A minibinder against a Knr4/Smi1-like protein, change by change

The surface this binder covered was a stretch of strands and loops, with a short helical region at one end, on a Knr4/Smi1-like domain-containing protein from Mobiluncus curtisii. Acidic side chains dotted it, mixed with exposed aromatic rings. The 92-residue minibinder laid its arginine-rich first helix along this surface, while its fourth helix touched the edge.

Target sequence: MQQEKQKEFKASHPELFGQYPKFCKALAKVLDPTDKIQPAAAEEQIRDQESVLDFTLPSQVRKFFLLTAGINVSTGVILTLSGMFDLTIHGERYCVLGEFWKEADGDQLLLRPGEDTIWYYAHEQDKVRRLCNDMTELLEKKLARYLNEH

Starting binder: NRRRRRIRMRRRLRSAYRRTKLKVGSFIERNRDDEEELERDRRFRNVIRRIDRLLDEYEDIEDDYGAQLRLYEQLEDVLEEFPDFVRRWKHR

Predicted structure:
Amino acid sequence: MQQEKQKEFKASHPELFGQYPKFCKALAKVLDPTDKIQPAAAEEQIRDQESVLDFTLPSQVRKFFLLTAGINVSTGVILTLSGMFDLTIHGERYCVLGEFWKEADGDQLLLRPGEDTIWYYAHEQDKVRRLCNDMTELLEKKLARYLNEH
Amino acid sequence: NRRRRRIRMRRRLRSAYRRTKLKVGSFIERNRDDEEELERDRRFRNVIRRIDRLLDEYEDIEDDYGAQLRLYEQLEDVLEEFPDFVRRWKHR
Repeated sequence: MQQEKQKEFKASHPELFGQYPKFCKALAKVLDPTDKIQPAAAEEQIRDQESVLDFTLPSQVRKFFLLTAGINVSTGVILTLSGMFDLTIHGERYCVLGEFWKEADGDQLLLRPGEDTIWYYAHEQDKVRRLCNDMTELLEKKLARYLNEH
Repeated sequence: NRRRRRIRMRRRLRSAYRRTKLKVGSFIERNRDDEEELERDRRFRNVIRRIDRLLDEYEDIEDDYGAQLRLYEQLEDVLEEFPDFVRRWKHR
């Protein structure tokens, strides 16, 4: 049942569950055998990716990757350290944090330098919109809600 | 469940295809001033040839779960390996 899945998830990922309980409860309900939850990233891995990206991660994003190097869920949530890349949209440079299929498959989550704000790229409309204030709100409100509904 | 799993795989595969195109395209655009040197780099040519082959395979992929899964895994492998190439390129 759903309660049993949440207990199993908590046993397997106790630190992630403790930090982001709403996200993890929702995630545990929808996990499929092909979904991946990676072990925590080492500090060196995060620094290496920041060097590759020429981009400093917001502290809350760094904190997330120190709990898991990535989550790839078939229902439309992708947040992986190695999957991040830079992208220019309408002359502005962004760092792609991952994917969130809120409006369409392949819509992307974006970061800007020096900001905690999470931006949303609606790729079919080619529009960038503000989504939420920071990584915690992304996980505990936006993604948790989405995963509970799908 | 079998139908849902097939739909999810096709969505994952399409996502990996799009991400690969965007990631590689962004790298090439960012390095356009070094295009001639980049095209002479053996590692870049090997990676791009592999990527082009995988993207071409996507265009003709059969509606077969096993084939789609294999292609998905290969695209994800490339997405995970590409940062290593970028790092080496920056330190050339």

All structures and outcomes here came from computational prediction, not measurement, and real binding may differ. Each trial altered the best design so far, called the template, and was compared with it.

The first trial was K23Y/A67S. The binder's Lys23, in the first helix, lay against the target's Phe85 and hydrogen-bonded to the backbone of Ser82, while Ala67 had no steady contact. The pair was predicted to bind better and became the template. Tyr23 gave up the hydrogen bond but stayed on Phe85, and Ser67 remained off the interface. Ring-to-ring packing may have helped, although both changes came together and neighboring contacts also shifted.

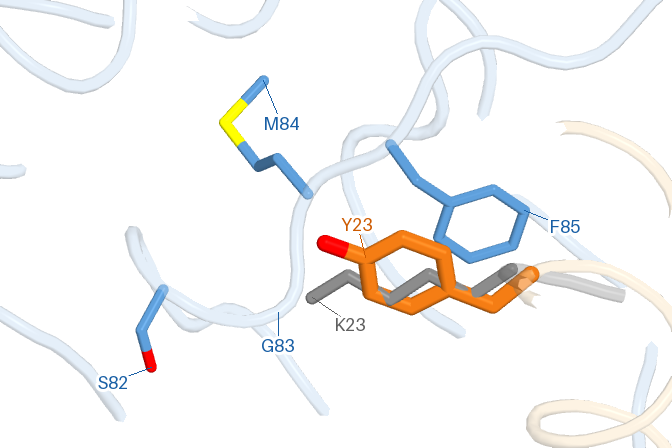
K23Y beside the target's Ser82 and Phe85, with the old side chain gray, the new one orange and target residues blue. These views use one predicted model apiece and draw its polar contacts as dashes; the text counts only contacts that most of the models share.

Next came L55F/E62D, in the binder's third helix and a loop, where neither original residue had a lasting hold on the target. Carrying these changes, the binder was expected to attach more firmly, and both were kept. The new residues stayed off the interface too, so the contacts did not explain the gain.

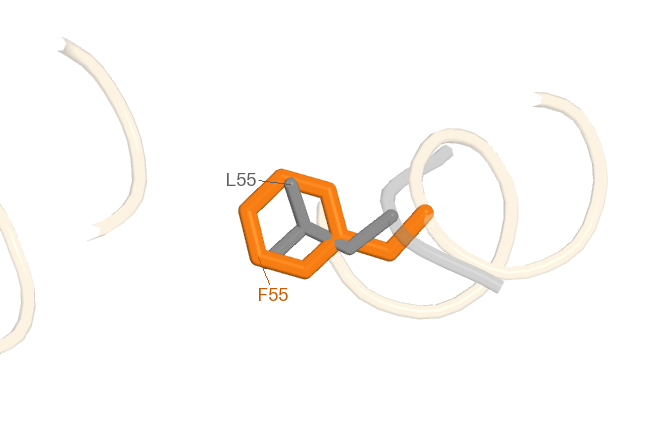
L55F, with no target residue near enough to draw.

R18L/R87H replaced two binder arginines. Arg18 packed and hydrogen-bonded with the target's His123, and Arg87, in the fourth helix, made a salt bridge to its Asp48 and touched Val52. This variant was modelled as a much weaker binder and was dropped. Leu18 rested on the target's Gly106 and His123 without hydrogen bonding, and His87 lost touch. Either missing polar link could have been costly.

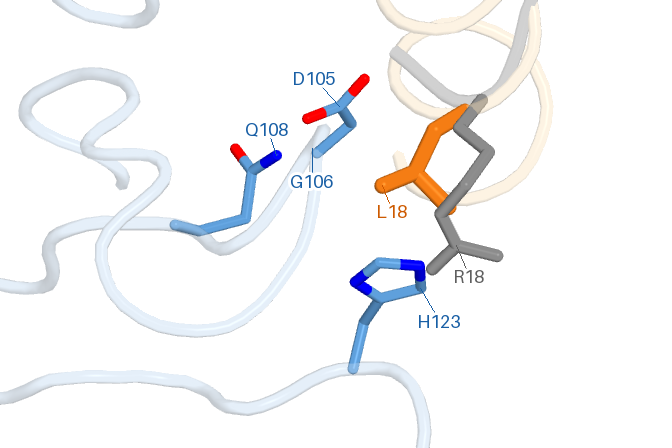
R18L near the target's Gly106 and His123.

In R8M/R30A, the binder's Arg8 had leaned on the target's Ser74, while Arg30 had formed a salt bridge with its Asp86, close to the like-charged Arg93. Predicted engagement faded sharply, and the template stood. Met8 moved onto the target's Thr75, and Ala30 reached nothing. The lost salt bridge was a plausible cause, though this pair could not establish it.

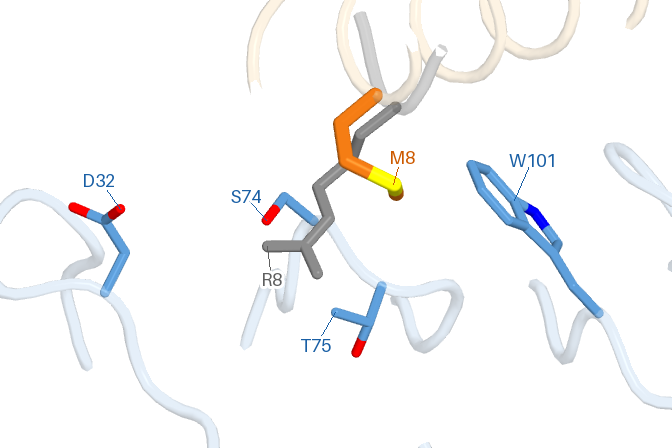
R8M near the target's Ser74 and Thr75.

R8E/R18A altered the binder residues touching the target's Ser74 and His123. Relative to the template, it probably bound far worse, and it was set aside. Glu8 only grazed the target, Ala18 touched His123 without a hydrogen bond, and the binder shifted position. Removing two positive charges and adding a negative one likely suited this acidic surface poorly.

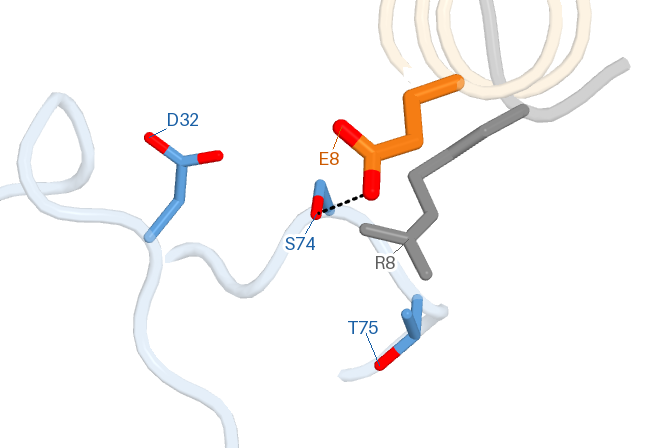
R8E with the target's Asp32, Ser74 and Thr75.

I28L changed a first-helix residue with no steady target contact. The binder was predicted to attach about as firmly as before, so the template stayed. Leu28 also kept clear of the target, consistent with a mild swap outside the interface.

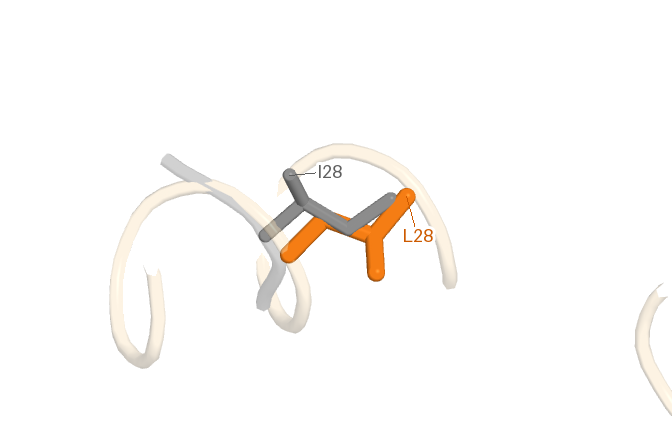
I28L, shown without target residues because none lay close enough.

E29R reversed the charge of the next binder residue, which likewise made no regular contact. The variant came out as a roughly equivalent binder in the prediction and was not kept. Arg29 found no partner, suggesting that extra positive charge did little without something to pair with.

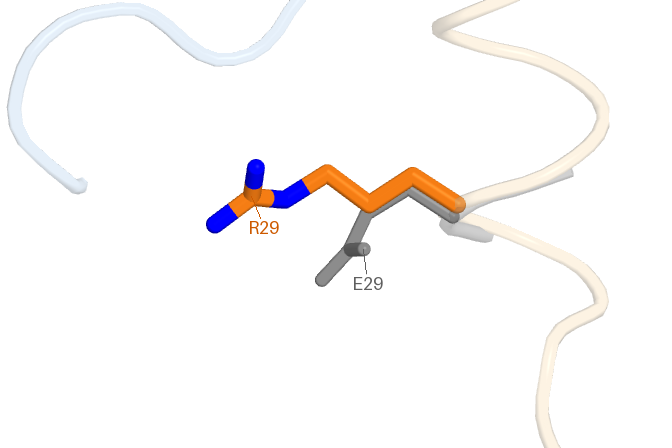
E29R, with no target residue within drawing range.

P83I changed a fourth-helix proline that only brushed the target's Ser82. Modelled engagement intensified, and this became the template. Ile83 lightly touched the target's Ser82 and Gly83, while the binder's Arg18 gained a hydrogen bond to the backbone of Gly106 and two packing contacts elsewhere lapsed. Proline lacks the backbone hydrogen that helices use, so replacing it may have steadied the helix, provided the new side chain suited the spot.

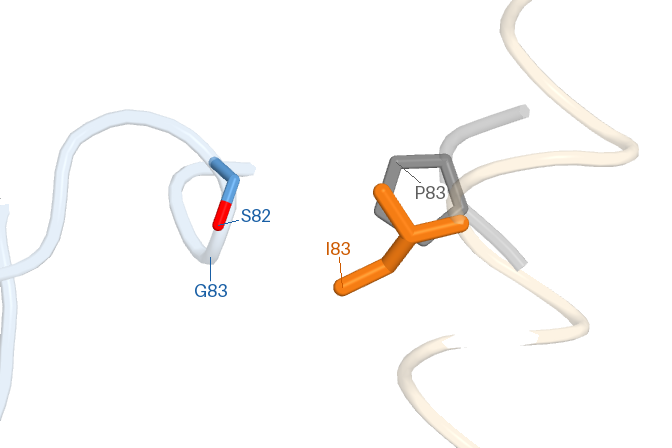
P83I beside the target's Ser82 and Gly83.

R18N/K90R followed. The binder's Arg18 now hydrogen-bonded to both Gly106 and His123 of the target, and its Lys90 lay on the target's Val52. The pair was predicted to bind far worse and was discarded. Arg90 added a salt bridge to the target's Asp86 and a hydrogen bond to the Val52 backbone, but Asn18 hardly reached Asp105 and His123. Asparagine was perhaps too short, though Arg90 could have shared the blame.

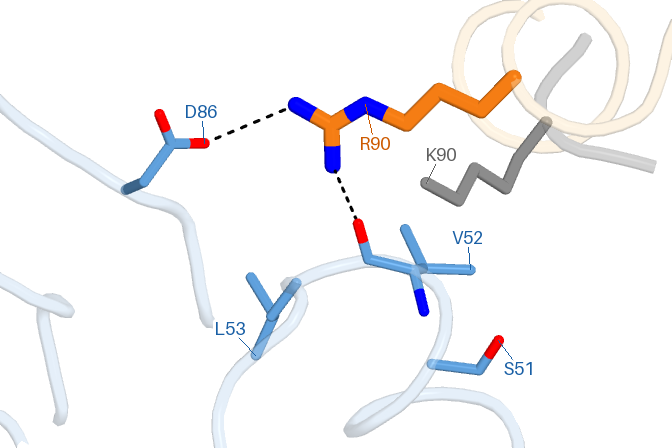
K90R near the target's Val52 and Asp86.

In R12A/S26F, the binder's Arg12 had rested on the target's Ser74, and Ser26 had hydrogen-bonded to the backbone of its Asp86. With both changes, the binder was expected to hold much less firmly, leaving the template in place. Ala12 just skimmed the target's Trp101, while Phe26 packed against Phe85 and Asp86 without the hydrogen bond. A bulky ring may have fitted badly so near the target's backbone, or the arginine may have been missed.

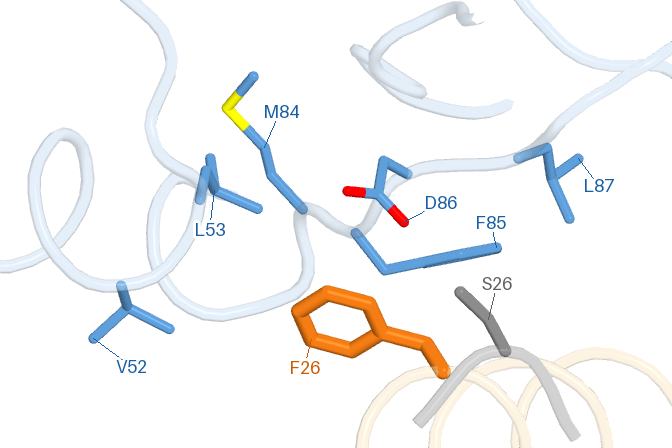
S26F alongside the target's Phe85 and Asp86.

S15R replaced a binder serine that hydrogen-bonded to the target's Glu99 and nestled against Trp101. The variant was a far weaker binder in the model and was rejected. Arg15 hydrogen-bonded to the target's Asn72 and the Val73 backbone and packed on Ile78 and Trp101, but the Glu99 bond was gone. Despite its new contacts, the long side chain probably suited this snug site less well than serine.

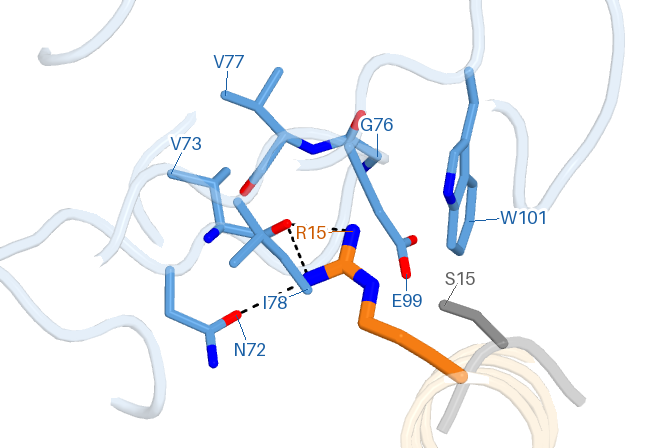
S15R among the target's Asn72, Val73, Ile78, Glu99 and Trp101.

K21V/R30K changed the binder's Lys21, which had no stable contact, and Arg30, the partner of the target's Asp86. Predicted engagement remained about steady, and the template was retained. Val21 stayed off the target, while Lys30 preserved the salt bridge, still near the target's Arg93. Either long, positive side chain seemed able to serve here.

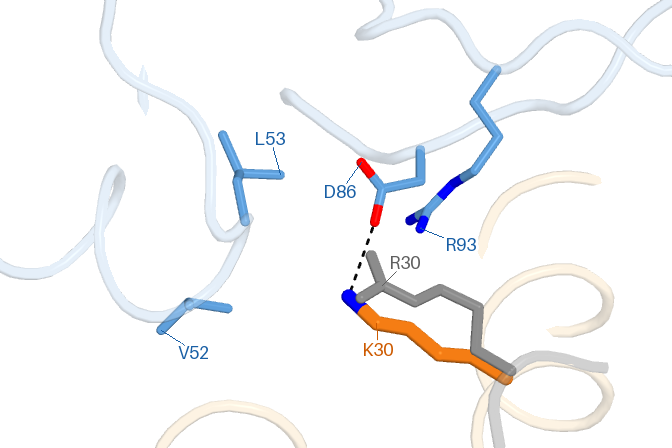
R30K near the target's Asp86 and Arg93.

Y23E swapped the binder tyrosine lying on the target's Phe85 for glutamate. Compared with the template, it probably bound much worse, and Tyr23 stayed. Glu23 still touched Phe85, but a negative carboxylate was likely a poor companion for a greasy ring on an acidic surface. Tyrosine's larger, neutral face seemed a better match.

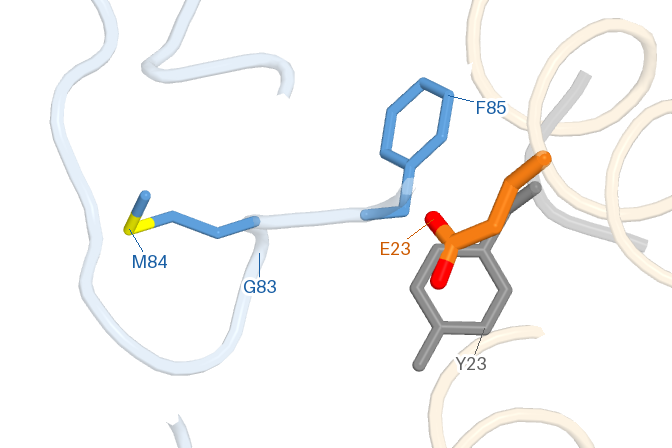
Y23E next to the target's Gly83, Met84 and Phe85.

R30G removed the binder side chain that bridged to the target's Asp86. The binder was predicted to attach far less firmly, so the change was abandoned. Gly30 made no lasting contact. Glycine can also loosen a helix, but the alanine and lysine variants pointed toward the salt bridge as the important feature.

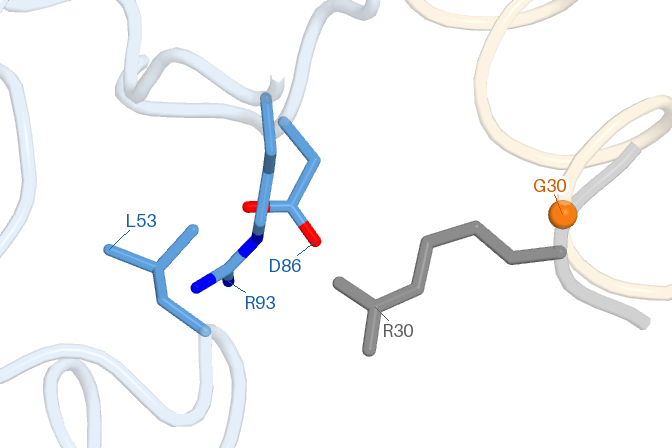
R30G with the target's Leu53, Asp86 and Arg93.

L22A/S26G trimmed two binder residues: Leu22, which packed against the target's Phe85, and Ser26, bonded to its Asp86 backbone. The computed result was a much weaker binder, and the template held. Ala22 still touched Phe85, while Gly26 scarcely met Asp86. Thinner packing, the missing hydrogen bond and a more flexible helix could all have contributed.

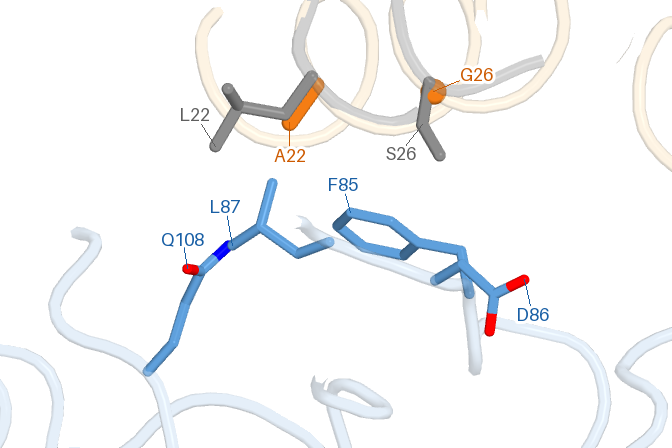
L22A and S26G near the target's Phe85, Asp86, Leu87 and Gln108.

I83H changed the binder isoleucine that lightly touched the target's Ser82 and Gly83. Engagement fell away steeply in the prediction, and isoleucine was retained. His83 hydrogen-bonded to the target's Gln49, but the binder lost the bonds from its His91 to Asp48 and from its Arg18 to Gly106. The polar ring may have disturbed how the helices sat, so simply removing proline was apparently not enough.

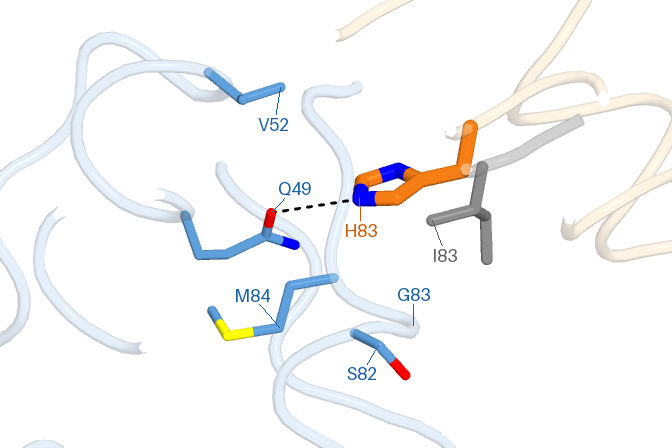
I83H near the target's Gln49, Ser82 and Gly83.

R12L/R18I replaced the binder arginines that touched the target's Ser74 and bonded to its Gly106 and His123. It was predicted to bind far worse and was not adopted. Leu12 and Ile18 packed against the same partners, but position 18 lost both hydrogen bonds, and the fourth helix lost its links to the target's Asp48. Hydrophobic contact seemed an inadequate substitute for these arginines.

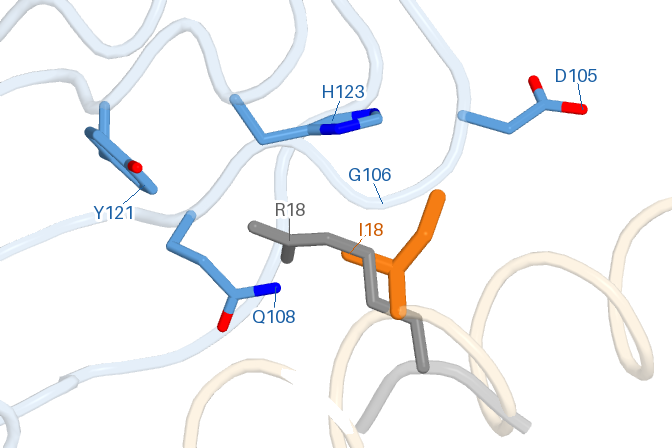
R18I near the target's Gly106 and His123.

The best design overall was the template carrying K23Y/L55F/E62D/A67S/P83I. It was predicted to bind far better than the starting design, with a confidently modelled interface.

Final binder: NRRRRRIRMRRRLRSAYRRTKLYVGSFIERNRDDEEELERDRRFRNVIRRIDRLFDEYEDIDDDYGSQLRLYEQLEDVLEEFIDFVRRWKHR

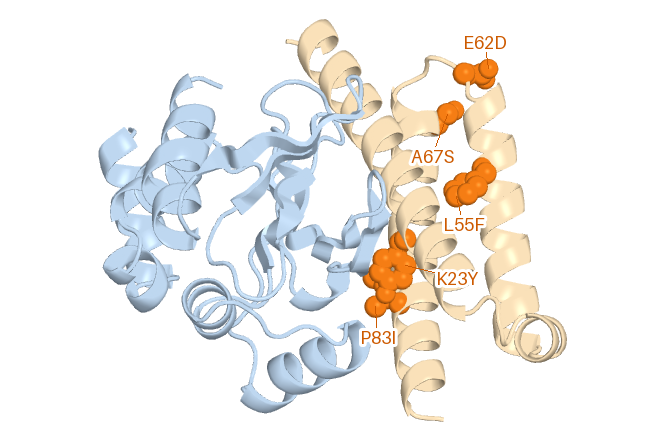
The whole final complex, with the target pale blue, the binder pale orange and side chains that differ from the start as orange spheres.

For this target, the predictions favored a positively charged first helix with each charge placed by a partner. The binder's Arg11 and Arg14 paired with the target's Asp105, and Arg19 with Glu99, although none of these three was varied. Position 30 appeared to need arginine or lysine to reach the target's Asp86. Arg18 hydrogen-bonded to the target's Gly106 and His123, and every variant lacking it fared far worse, though always with a second change present.

Between these charges, the models preferred a small serine at binder position 15, against the target's Glu99 and Trp101, and tyrosine at 23, covering Phe85 together with Leu22. Ser26, bonded to the target's Asp86 backbone, also looked worth keeping, on evidence from paired changes. In the fourth helix, isoleucine at 83 was favored over proline or histidine, while Arg87 and His91 held the target's Asp48 and Lys90 rested on its Val52.

The predictions argued against arginine at binder position 15, glutamate at 23, glycine at 30, and trading hydrogen-bonding residues for purely hydrophobic ones. New contacts often failed to make up for the loss of a well-placed existing one.